The target is Cupin: MKVNVDDISGTLVKDNETYVVFDNTTLNKLILSKTILYPEKSTTGHKHPGQEEIYHFVHGHGTIEVDALTQEVSPGSIVLINDGAFHRVHNVSSYENLVFVCIFDGKRDH

The starting antibody Fv, numbered sequentially along each chain, is: VH: DVQLQESGPSLVKPSQTLSLTCSVTGDSITNRSWSWIRKFPGNRLEYMGFVNDRGKALYNPSLKSRISITRDTSKNQYYLDLNSVTTEDTATYYCANLHGRYWGQGTLVTVSA VL: DIVLTQSPATLSVTPGNSVSLSCRASQSILDVLHWYQQKSHESPRLLIKYASVRESGIPSRFSGSGSGTDFTLSINSVETEDFGMYFCQQKLVYPLTFGGGTKLEIK

Co-folded model of the target and the binder:
């Protein structure tokens, strides 16, 4: 199955004043997720023991916090999140969305 | 249930400032981002700008020197001020939340000498 | 500014038939495209968000598809209450922009 970052063929799982999130759960062990993070918003920081994540940024500019390290991200940035690492994404723009795709193992945290 | 209601003058003279109020009930204006949109004669919609949940505003660049969007959290209202209007600013003005689920009824503002 | 071109400008249909409305963006907007309906003397009503997600309370005869630059709103078995204007809007890049609209009218 092929998808594009334009449309990952996912189900809407979050839609609030901070962001919208789509999840594609076609695979058994990996979830493909897409987030549209609104201007000047941040994701909830979290860590998930037993999960690794890959972030791929496709539109906009922002920062990602991974444990004690904060790095700038832009289209084409790929960030590898080790098992159990804290991570949080910040959209630092006042005028455009920050769009990124994630791949993670296991379930979405509840 | 969230409801929005526009209020203000229906007639404004050229070169004056168009001032509109959106009254919000059913939610605190600090919980959402709030927009102004206008519909010109001939059904063209223009997004004018918004004020976010922290009180910061973002404006359409075509209006940036003339537009101000502000809010009063104690009255649960937000405002549009459009300076130096011309007849080309004649339109129906709507308030709406940024996501577009909730809209006011719209108010026609005519700019005429 | 991102230009959204809607076609056709007017679409005449007999109730019970199905129709498709087109929205084309001047550059990719990913899937960040929304559809609104506006009936005479009413405010716009959000139908579809993010190209394909129906807003709560919208009948299942409305569906959206497309991504990138080409988007379609489909109405299966048009009802008399569906006549009016339909607008697309992109929310990826500020300033946010609307299409010019398609008027759906009774044949």
């Amino acid at each position: 199955m092929k998808v594009n970052v334009d449309d990952i063929s996912g189900t809407l799982v979050k839609d609030n004043e901070t962001y919208v999130v789509f999840d594609n759960t076609t695979l058994n062990k990996l979830i493909l997720s897409k987030t549209i993070l609104y201007p000047e918003k941040s994701t909830t920081g979290h860590k998930h023991p037993g999960q690794e994540e890959i972030y791929h940024f496709v539109h906009g500019h922002g920062t990602i916090e991974v444990d004690a390290l904060t790095q700038e991200v832009s289209p084409g940035s790929i960030v590898l999140i080790n098992d159990g690492a804290f991570h949080r994404v910040h959209n630092v723009s006042s005028y455009e969305n920050l769009v990124f795709v994630c791949i993670f193992d296991g379930k979405r945290d509840h | 249930d969230v409801q929005l209601q526009e209020s203000g003058p229906s007639l404004v003279k050229p070169s004056q400032t168009l001032s509109l109020t959106c009254s919000v009930t059913g939610d605190s204006i600090t919980n959402r981002s709030w927009s102004w949109i206008r519909k010109f004669p001939g059904n063209r919609l223009e997004y004018m700008g918004f004020v976010n949940d922290r009180g910061k505003a973002l404006y359409n660049p075509s209006l940036k020197s003339r537009i101000s969007i502000t809010r009063d959290t104690s009255k649960n209202q937000y405002y549009l001020d459009l300076n130096s209007v011309t007849t080309e600013d004649t339109a129906t003005y709507y308030c709406a939340n940024l996501h577009g689920r909730y809209w006011g009824q719209g108010t026609l503002v005519t700019v005429s000498a | 500014d991102i230009v959204l071109t809607q076609s056709p400008a007017t679409l005449s249909v007999t109730p019970g038939n199905s129709v498709s409305l087109s929205c084309r963006a001047s550059q990719s907007i990913l899937d960040v495209l929304h559809w609104y309906q506006q009936k005479s003397h009413e405010s716009p009503r959000l139908l579809i968000k993010y190209a394909s997600v129906r807003e709560s309370g919208i009948p299942s005869r409305f569906s959206g598809s497309g991504s990138g630059t080409d988007f379609t709103l489909s109405i299966n078995s048009v009802e008399t209450e569906d006549f009016g204007m339909y607008f697309c809007q992109q929310k990826l890049v500020y300033p946010l922009t609307f299409g010019g609209g398609t008027k759906l009218e009774i044949k």

Every structure and binding outcome described here comes from computation, not from measurement.

The first design changes VH aspartate 53 to asparagine and VL lysine 91 to methionine, and predicted affinity is essentially unchanged. The salt bridge from VH Asp53 to target Lys41 becomes a hydrogen bond, while VL Met91 keeps the backbone hydrogen bond to target Asn97. Nearby, VH His99 loses its hydrogen bond to target Glu17. Neither charge appears essential, and the starting Fv remains the parent sequence.

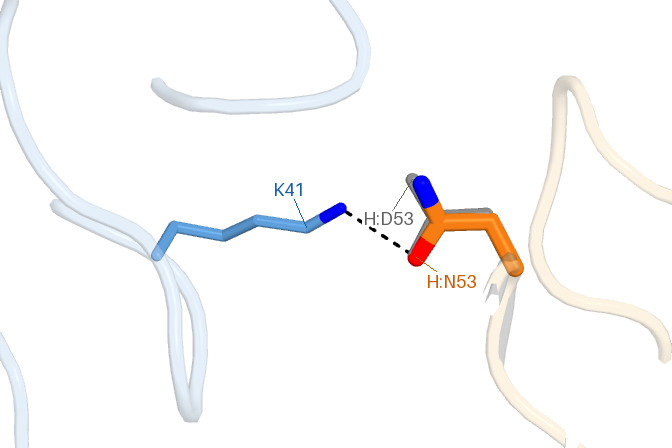
VH aspartate 53 to asparagine beside target Lys41, with the old side chain gray, the new one orange and target residues blue. Only one of the repeated predictions is pictured each time, with dashes for its possible hydrogen bonds; only those that persist from model to model count as bonds in the text.

With VL leucine 30 to threonine and VL tyrosine 50 to isoleucine, the design is predicted to bind much worse. VL Thr30 still rests against target Asp6 but no longer reaches Val99. VL Tyr50 covers target Val20, Phe22 and Ile36 and hydrogen bonds to Tyr38, whereas isoleucine keeps only Phe22 and Ile36. Both edits shrink the nonpolar contact, a likely reason for the loss.

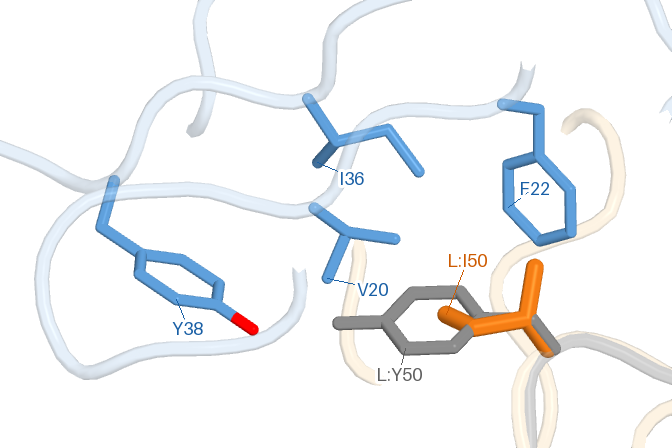
VL tyrosine 50 to isoleucine, with target Val20, Phe22, Ile36 and Tyr38.

Pairing VH aspartate 53 to leucine with VL leucine 92 to tyrosine has a strongly negative predicted effect. The complex cannot be modelled reliably, so the new contacts are unknown. Leucine cannot replace the salt bridge from VH Asp53 to target Lys41, and tyrosine may be too bulky where VL Leu92 fits against target His59.

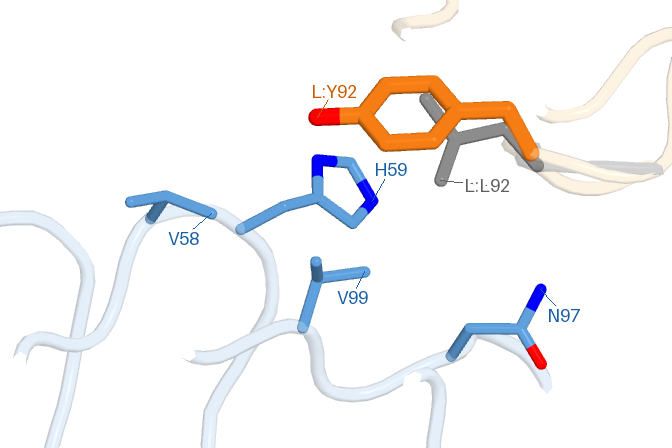
VL leucine 92 to tyrosine, overlaid on the parent's pose, with target Val58, His59, Asn97 and Val99.

The next design takes VH asparagine 52 to tyrosine and VL tyrosine 50 to tryptophan. Predicted affinity falls. VH Tyr52 lies against target Pro39 and Glu40 but gives up the hydrogen bond to Glu40. VL Trp50 covers target Val20, Phe22, Ile36 and Tyr38, yet loses the hydrogen bond to Tyr38. Larger rings apparently do not make up for these polar contacts.

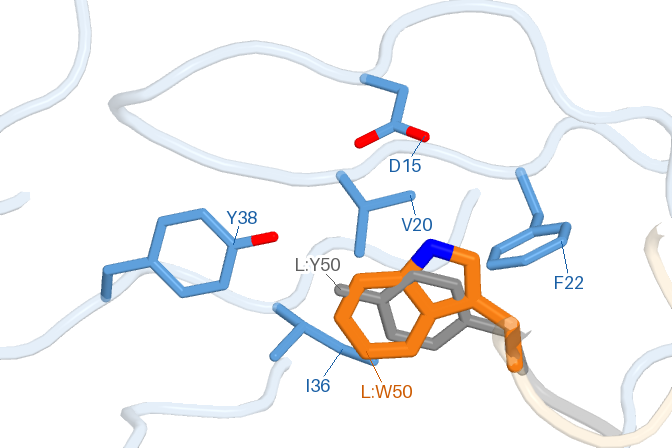
VL tyrosine 50 to tryptophan, with target Asp15, Val20, Phe22, Ile36 and Tyr38.

A design combining VH serine 33 to proline, VL aspartate 31 to methionine and VL tyrosine 94 to serine is predicted to bind worse. VH position 33 only grazes target Glu17 either way. VL Met31 finds target Phe22, Lys34 and Ile36, but loses aspartate's salt bridge to Lys34 and backbone hydrogen bond to Asp6. VL Ser94 trades packing on target Pro39, Tyr95 and Glu96 for a hydrogen bond to the Tyr95 backbone. Either VL edit could explain the drop.

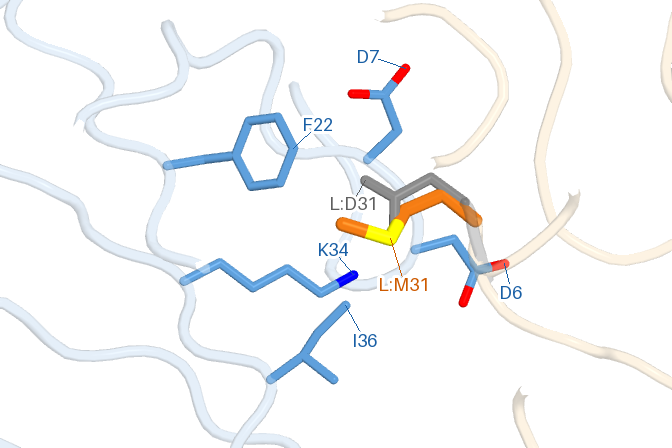
VL aspartate 31 to methionine, with target Asp6, Asp7, Phe22, Lys34 and Ile36.

When VL valine 93 goes to isoleucine and VL tyrosine 94 to histidine, predicted affinity rises. VL Val93 hardly reaches target His59, while the longer isoleucine settles against both His59 and Glu96. VL His94 leaves target Pro39 and Glu96 but stays against Tyr95 and forms a hydrogen bond with it, backbone to backbone. Together the edits seem to seat CDR-L3 more snugly, and this design becomes the parent sequence.

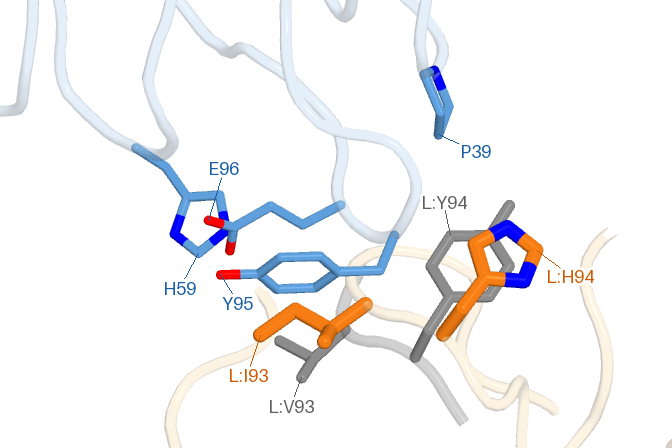
VL valine 93 to isoleucine and tyrosine 94 to histidine, with target Pro39, His59, Tyr95 and Glu96.

For VH histidine 99 to lysine together with VL glutamate 55 to leucine, the predicted effect is positive. VH Lys99 keeps a hydrogen bond to the target Asn16 backbone and exchanges contacts with Glu17 and Tyr38 for a salt bridge to Asp15. VH Ser33 also loses a backbone hydrogen bond to target Glu17. The new charge pair may help, but so may VL Leu55, although that position makes no lasting target contact before or after. Both edits enter the parent sequence.

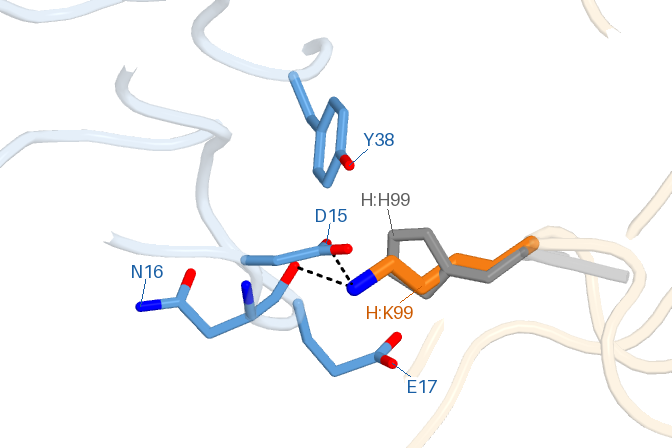
VH histidine 99 to lysine, with target Asp15, Asn16, Glu17 and Tyr38.

Changing VH aspartate 53 to asparagine and VL aspartate 31 to isoleucine makes predicted affinity fall sharply, and no dependable pose emerges. The parent's salt bridges at these positions, to target Lys41 and Lys34 respectively, are no longer possible. Because VH Asn53 is tolerated in the first design, suspicion falls mainly on VL Ile31, a branched nonpolar residue in a polar site.

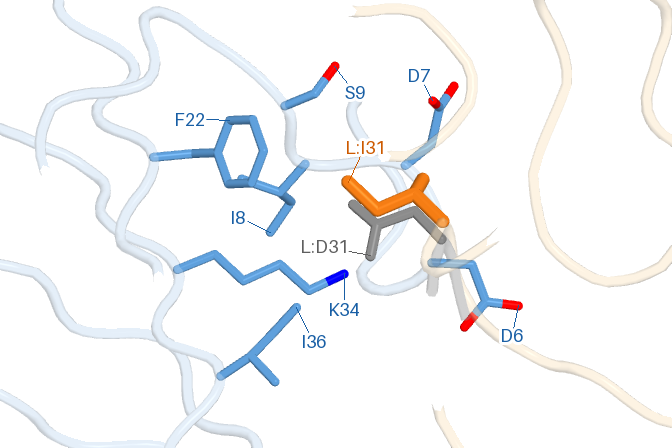
VL aspartate 31 to isoleucine, with target Asp6, Asp7, Ile8, Ser9, Phe22, Lys34 and Ile36.

The design with VH asparagine 31 to glutamine and VL valine 53 to leucine is predicted to bind worse. VH position 31 remains at the fringe of target Glu17. VL Leu53 adds target Leu12 to its contact with Phe22, and VH Ser33 regains its backbone hydrogen bond to Glu17. These contacts do not explain the decline.

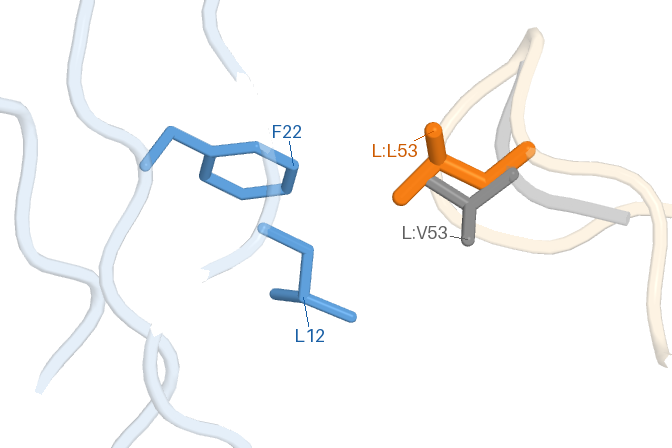
VL valine 53 to leucine, with target Leu12 and Phe22.

Next come VL aspartate 31 to alanine and VL lysine 91 to tyrosine, with a negative predicted effect. VL Ala31 only brushes target Asp6 and Lys34, losing the backbone hydrogen bond and the salt bridge. VL Tyr91 keeps its backbone bond to target Asn97 and adds packing on Tyr38. Elsewhere, VL Leu30 and Gly68 gain backbone hydrogen bonds to target Lys34 and Asp6, respectively, and VL Val32 meets Ile36. These gains seem not to replace what the aspartate provides.

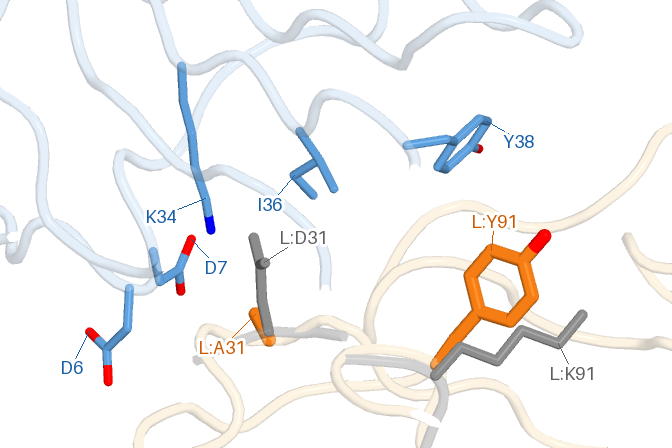
VL aspartate 31 to alanine and lysine 91 to tyrosine, with target Asp6, Asp7, Lys34, Ile36 and Tyr38.

With VH arginine 54 to lysine, VH lysine 99 back to histidine and VL valine 32 to aspartate, the design is predicted to bind better. VH Lys54 lets go of the target Glu40 backbone but also ends arginine's close approach to the like-charged Lys41. VH His99 returns to target Tyr38, giving up Asp15 and Asn16. VL Asp32 hydrogen bonds to target Asn97, where valine only skims Ile36. VL Asp31 no longer sits close to target Asp7, and the VL Leu92 backbone bond to Asn97 is altered. Reduced repulsion and the new hydrogen bond are plausible contributors, though neither is isolated. All three edits pass into the parent sequence.

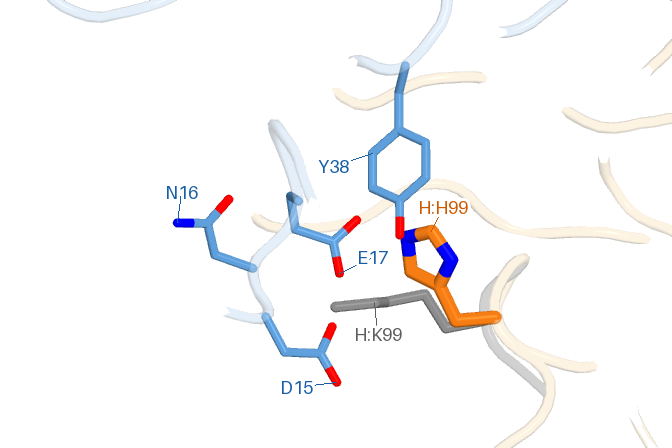
VH lysine 99 to histidine, with target Asp15, Asn16, Glu17 and Tyr38.

Predicted affinity falls steeply with VH leucine 58 to methionine, VL serine 28 to aspartate and VL tyrosine 50 to arginine. The modelled pose is too uncertain to give contacts. In the parent, VH Leu58 rests on target Tyr95 and VL Ser28 lies at the edge of Asp6, which could repel an aspartate. VL Arg50 would put a charge on the nonpolar patch of target Val20, Phe22 and Ile36.

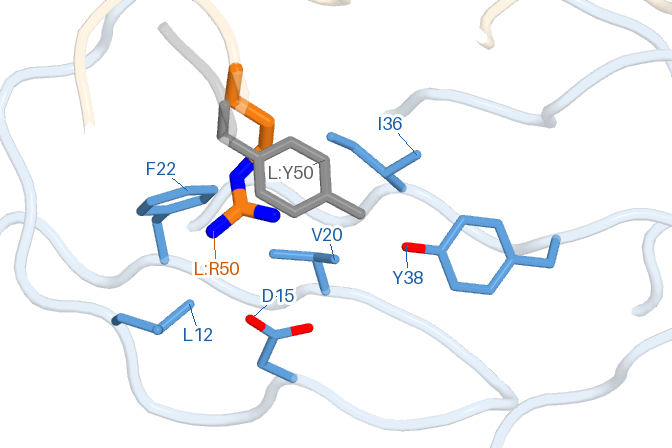
VL tyrosine 50 to arginine, with target Leu12, Asp15, Val20, Phe22, Ile36 and Tyr38.

Editing VH serine 33 to lysine and VL isoleucine 93 to glutamate gives a negative predicted effect. VH Lys33 gains a salt bridge to target Glu17 and a hydrogen bond to its backbone, where serine has little contact. VL Glu93, however, loses target His59 and brings its negative charge against Glu96. That repulsion may outweigh the new bridge.

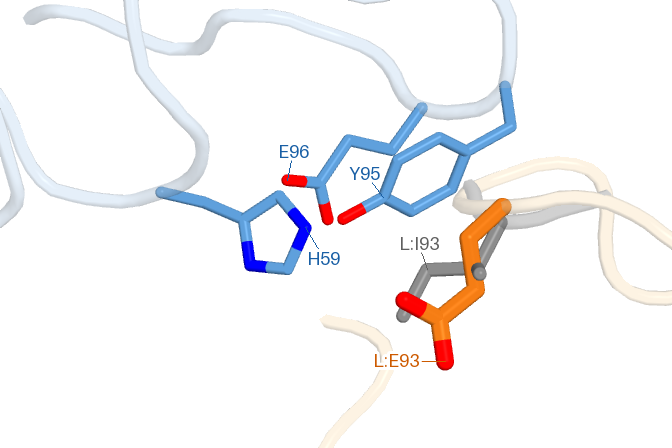
VL isoleucine 93 to glutamate, with target His59, Tyr95 and Glu96.

A design with VL aspartate 31 to lysine and VL aspartate 32 to leucine is predicted to bind far worse. VL Lys31 forms a salt bridge to target Asp7 but abandons Asp6 and Lys34. VL Leu32 swaps the hydrogen bond to target Asn97 for packing on Ile36, which VL Tyr50 no longer touches. Although VL Leu92 gains a backbone bond to target Asn97, CDR-L1 seems to have lost its main polar anchors.

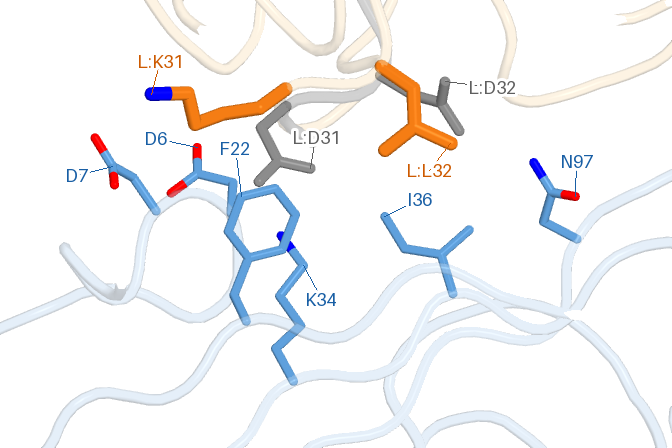
VL aspartate 31 to lysine and aspartate 32 to leucine, with target Asp6, Asp7, Phe22, Lys34, Ile36 and Asn97.

With VH histidine 99 to arginine, VL isoleucine 29 to valine and VL aspartate 31 to asparagine, predicted affinity holds about level. VH Arg99 leaves target Tyr38 for salt bridges to Asp15 and Glu17 and hydrogen bonds to the Asp15 and Asn16 backbone. VL position 29 stays out of steady contact. VL Asn31 preserves the backbone bond to target Asp6 and hydrogen bonds to Lys34, so it may be an adequate substitute, unless the arginine masks a loss. The parent sequence is retained.

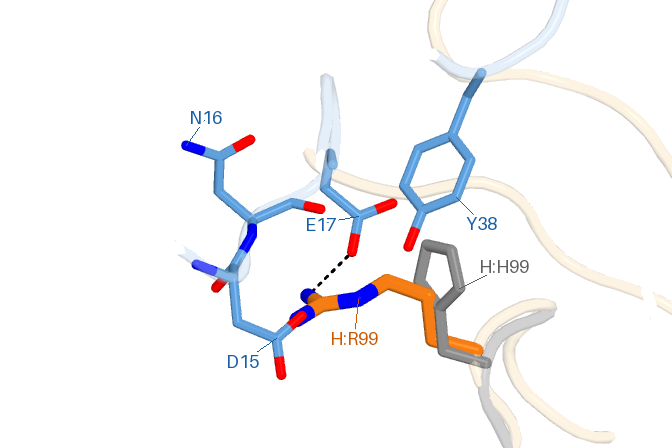
VH histidine 99 to arginine, with target Asp15, Asn16, Glu17 and Tyr38.

For VL leucine 30 to asparagine with VL leucine 92 to tyrosine, the predicted effect is strongly negative, and the Fv cannot be placed with confidence. In the parent, VL Leu30 contacts target Asp6 and Val99, while VL Leu92 lies against His59 and pairs with the Asn97 backbone. Each position also features in an earlier large predicted loss, suggesting that leucine suits both, though neither is edited alone.

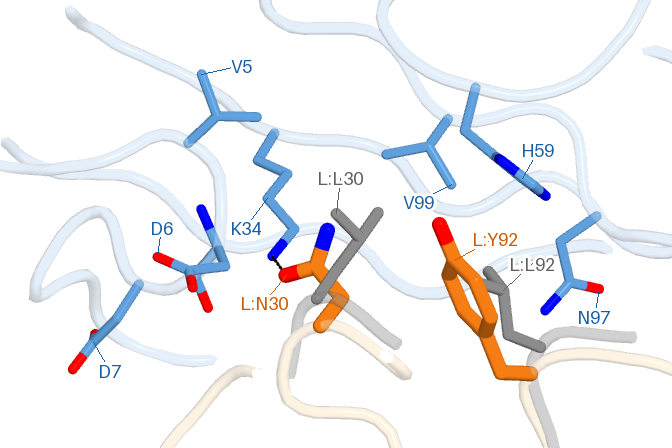
VL leucine 30 to asparagine and leucine 92 to tyrosine, with target Val5, Asp6, Asp7, Lys34, His59, Asn97 and Val99.

The best design overall carries VH Lys54 and VL Asp32, Leu55, Ile93 and His94. It has a confidently modelled interface and is predicted to bind far better than the starting Fv: VH: DVQLQESGPSLVKPSQTLSLTCSVTGDSITNRSWSWIRKFPGNRLEYMGFVNDKGKALYNPSLKSRISITRDTSKNQYYLDLNSVTTEDTATYYCANLHGRYWGQGTLVTVSA VL: DIVLTQSPATLSVTPGNSVSLSCRASQSILDDLHWYQQKSHESPRLLIKYASVRLSGIPSRFSGSGSGTDFTLSINSVETEDFGMYFCQQKLIHPLTFGGGTKLEIK

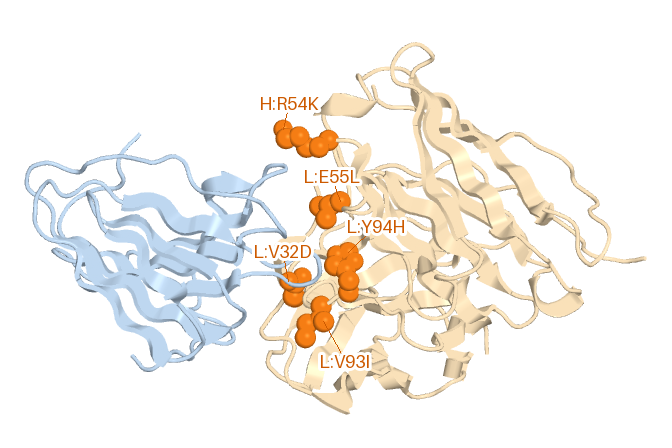
The whole final complex, with the target pale blue, the Fv pale orange and side chains that differ from the start as orange spheres.

Against Cupin, the predictions favor tyrosine at VL 50, covering target Val20, Phe22 and Ile36 while hydrogen bonding to Tyr38, and leucines at VL 30 and 92 against target Val99 and His59. VL 31 prefers aspartate, or perhaps asparagine, engaging target Asp6 and Lys34. The best design adds aspartate at VL 32 for target Asn97, isoleucine at VL 93 for His59 and Glu96, and histidine at VL 94 for Tyr95. It retains salt bridges from VH Arg32, Asp53 and Lys56 and VL Lys49 to target Glu17, Lys41, Glu40 and Asp15, respectively. VH 99 accepts histidine, lysine or arginine.

The predictions argue against replacing VL Tyr50, nonpolar or positive residues at VL 31, small polar residues at VL 30, tyrosine at VL 92 and a negative charge at VL 93. Since the edits come in combinations, these preferences are inferences, and added contacts alone do not ensure better predicted binding.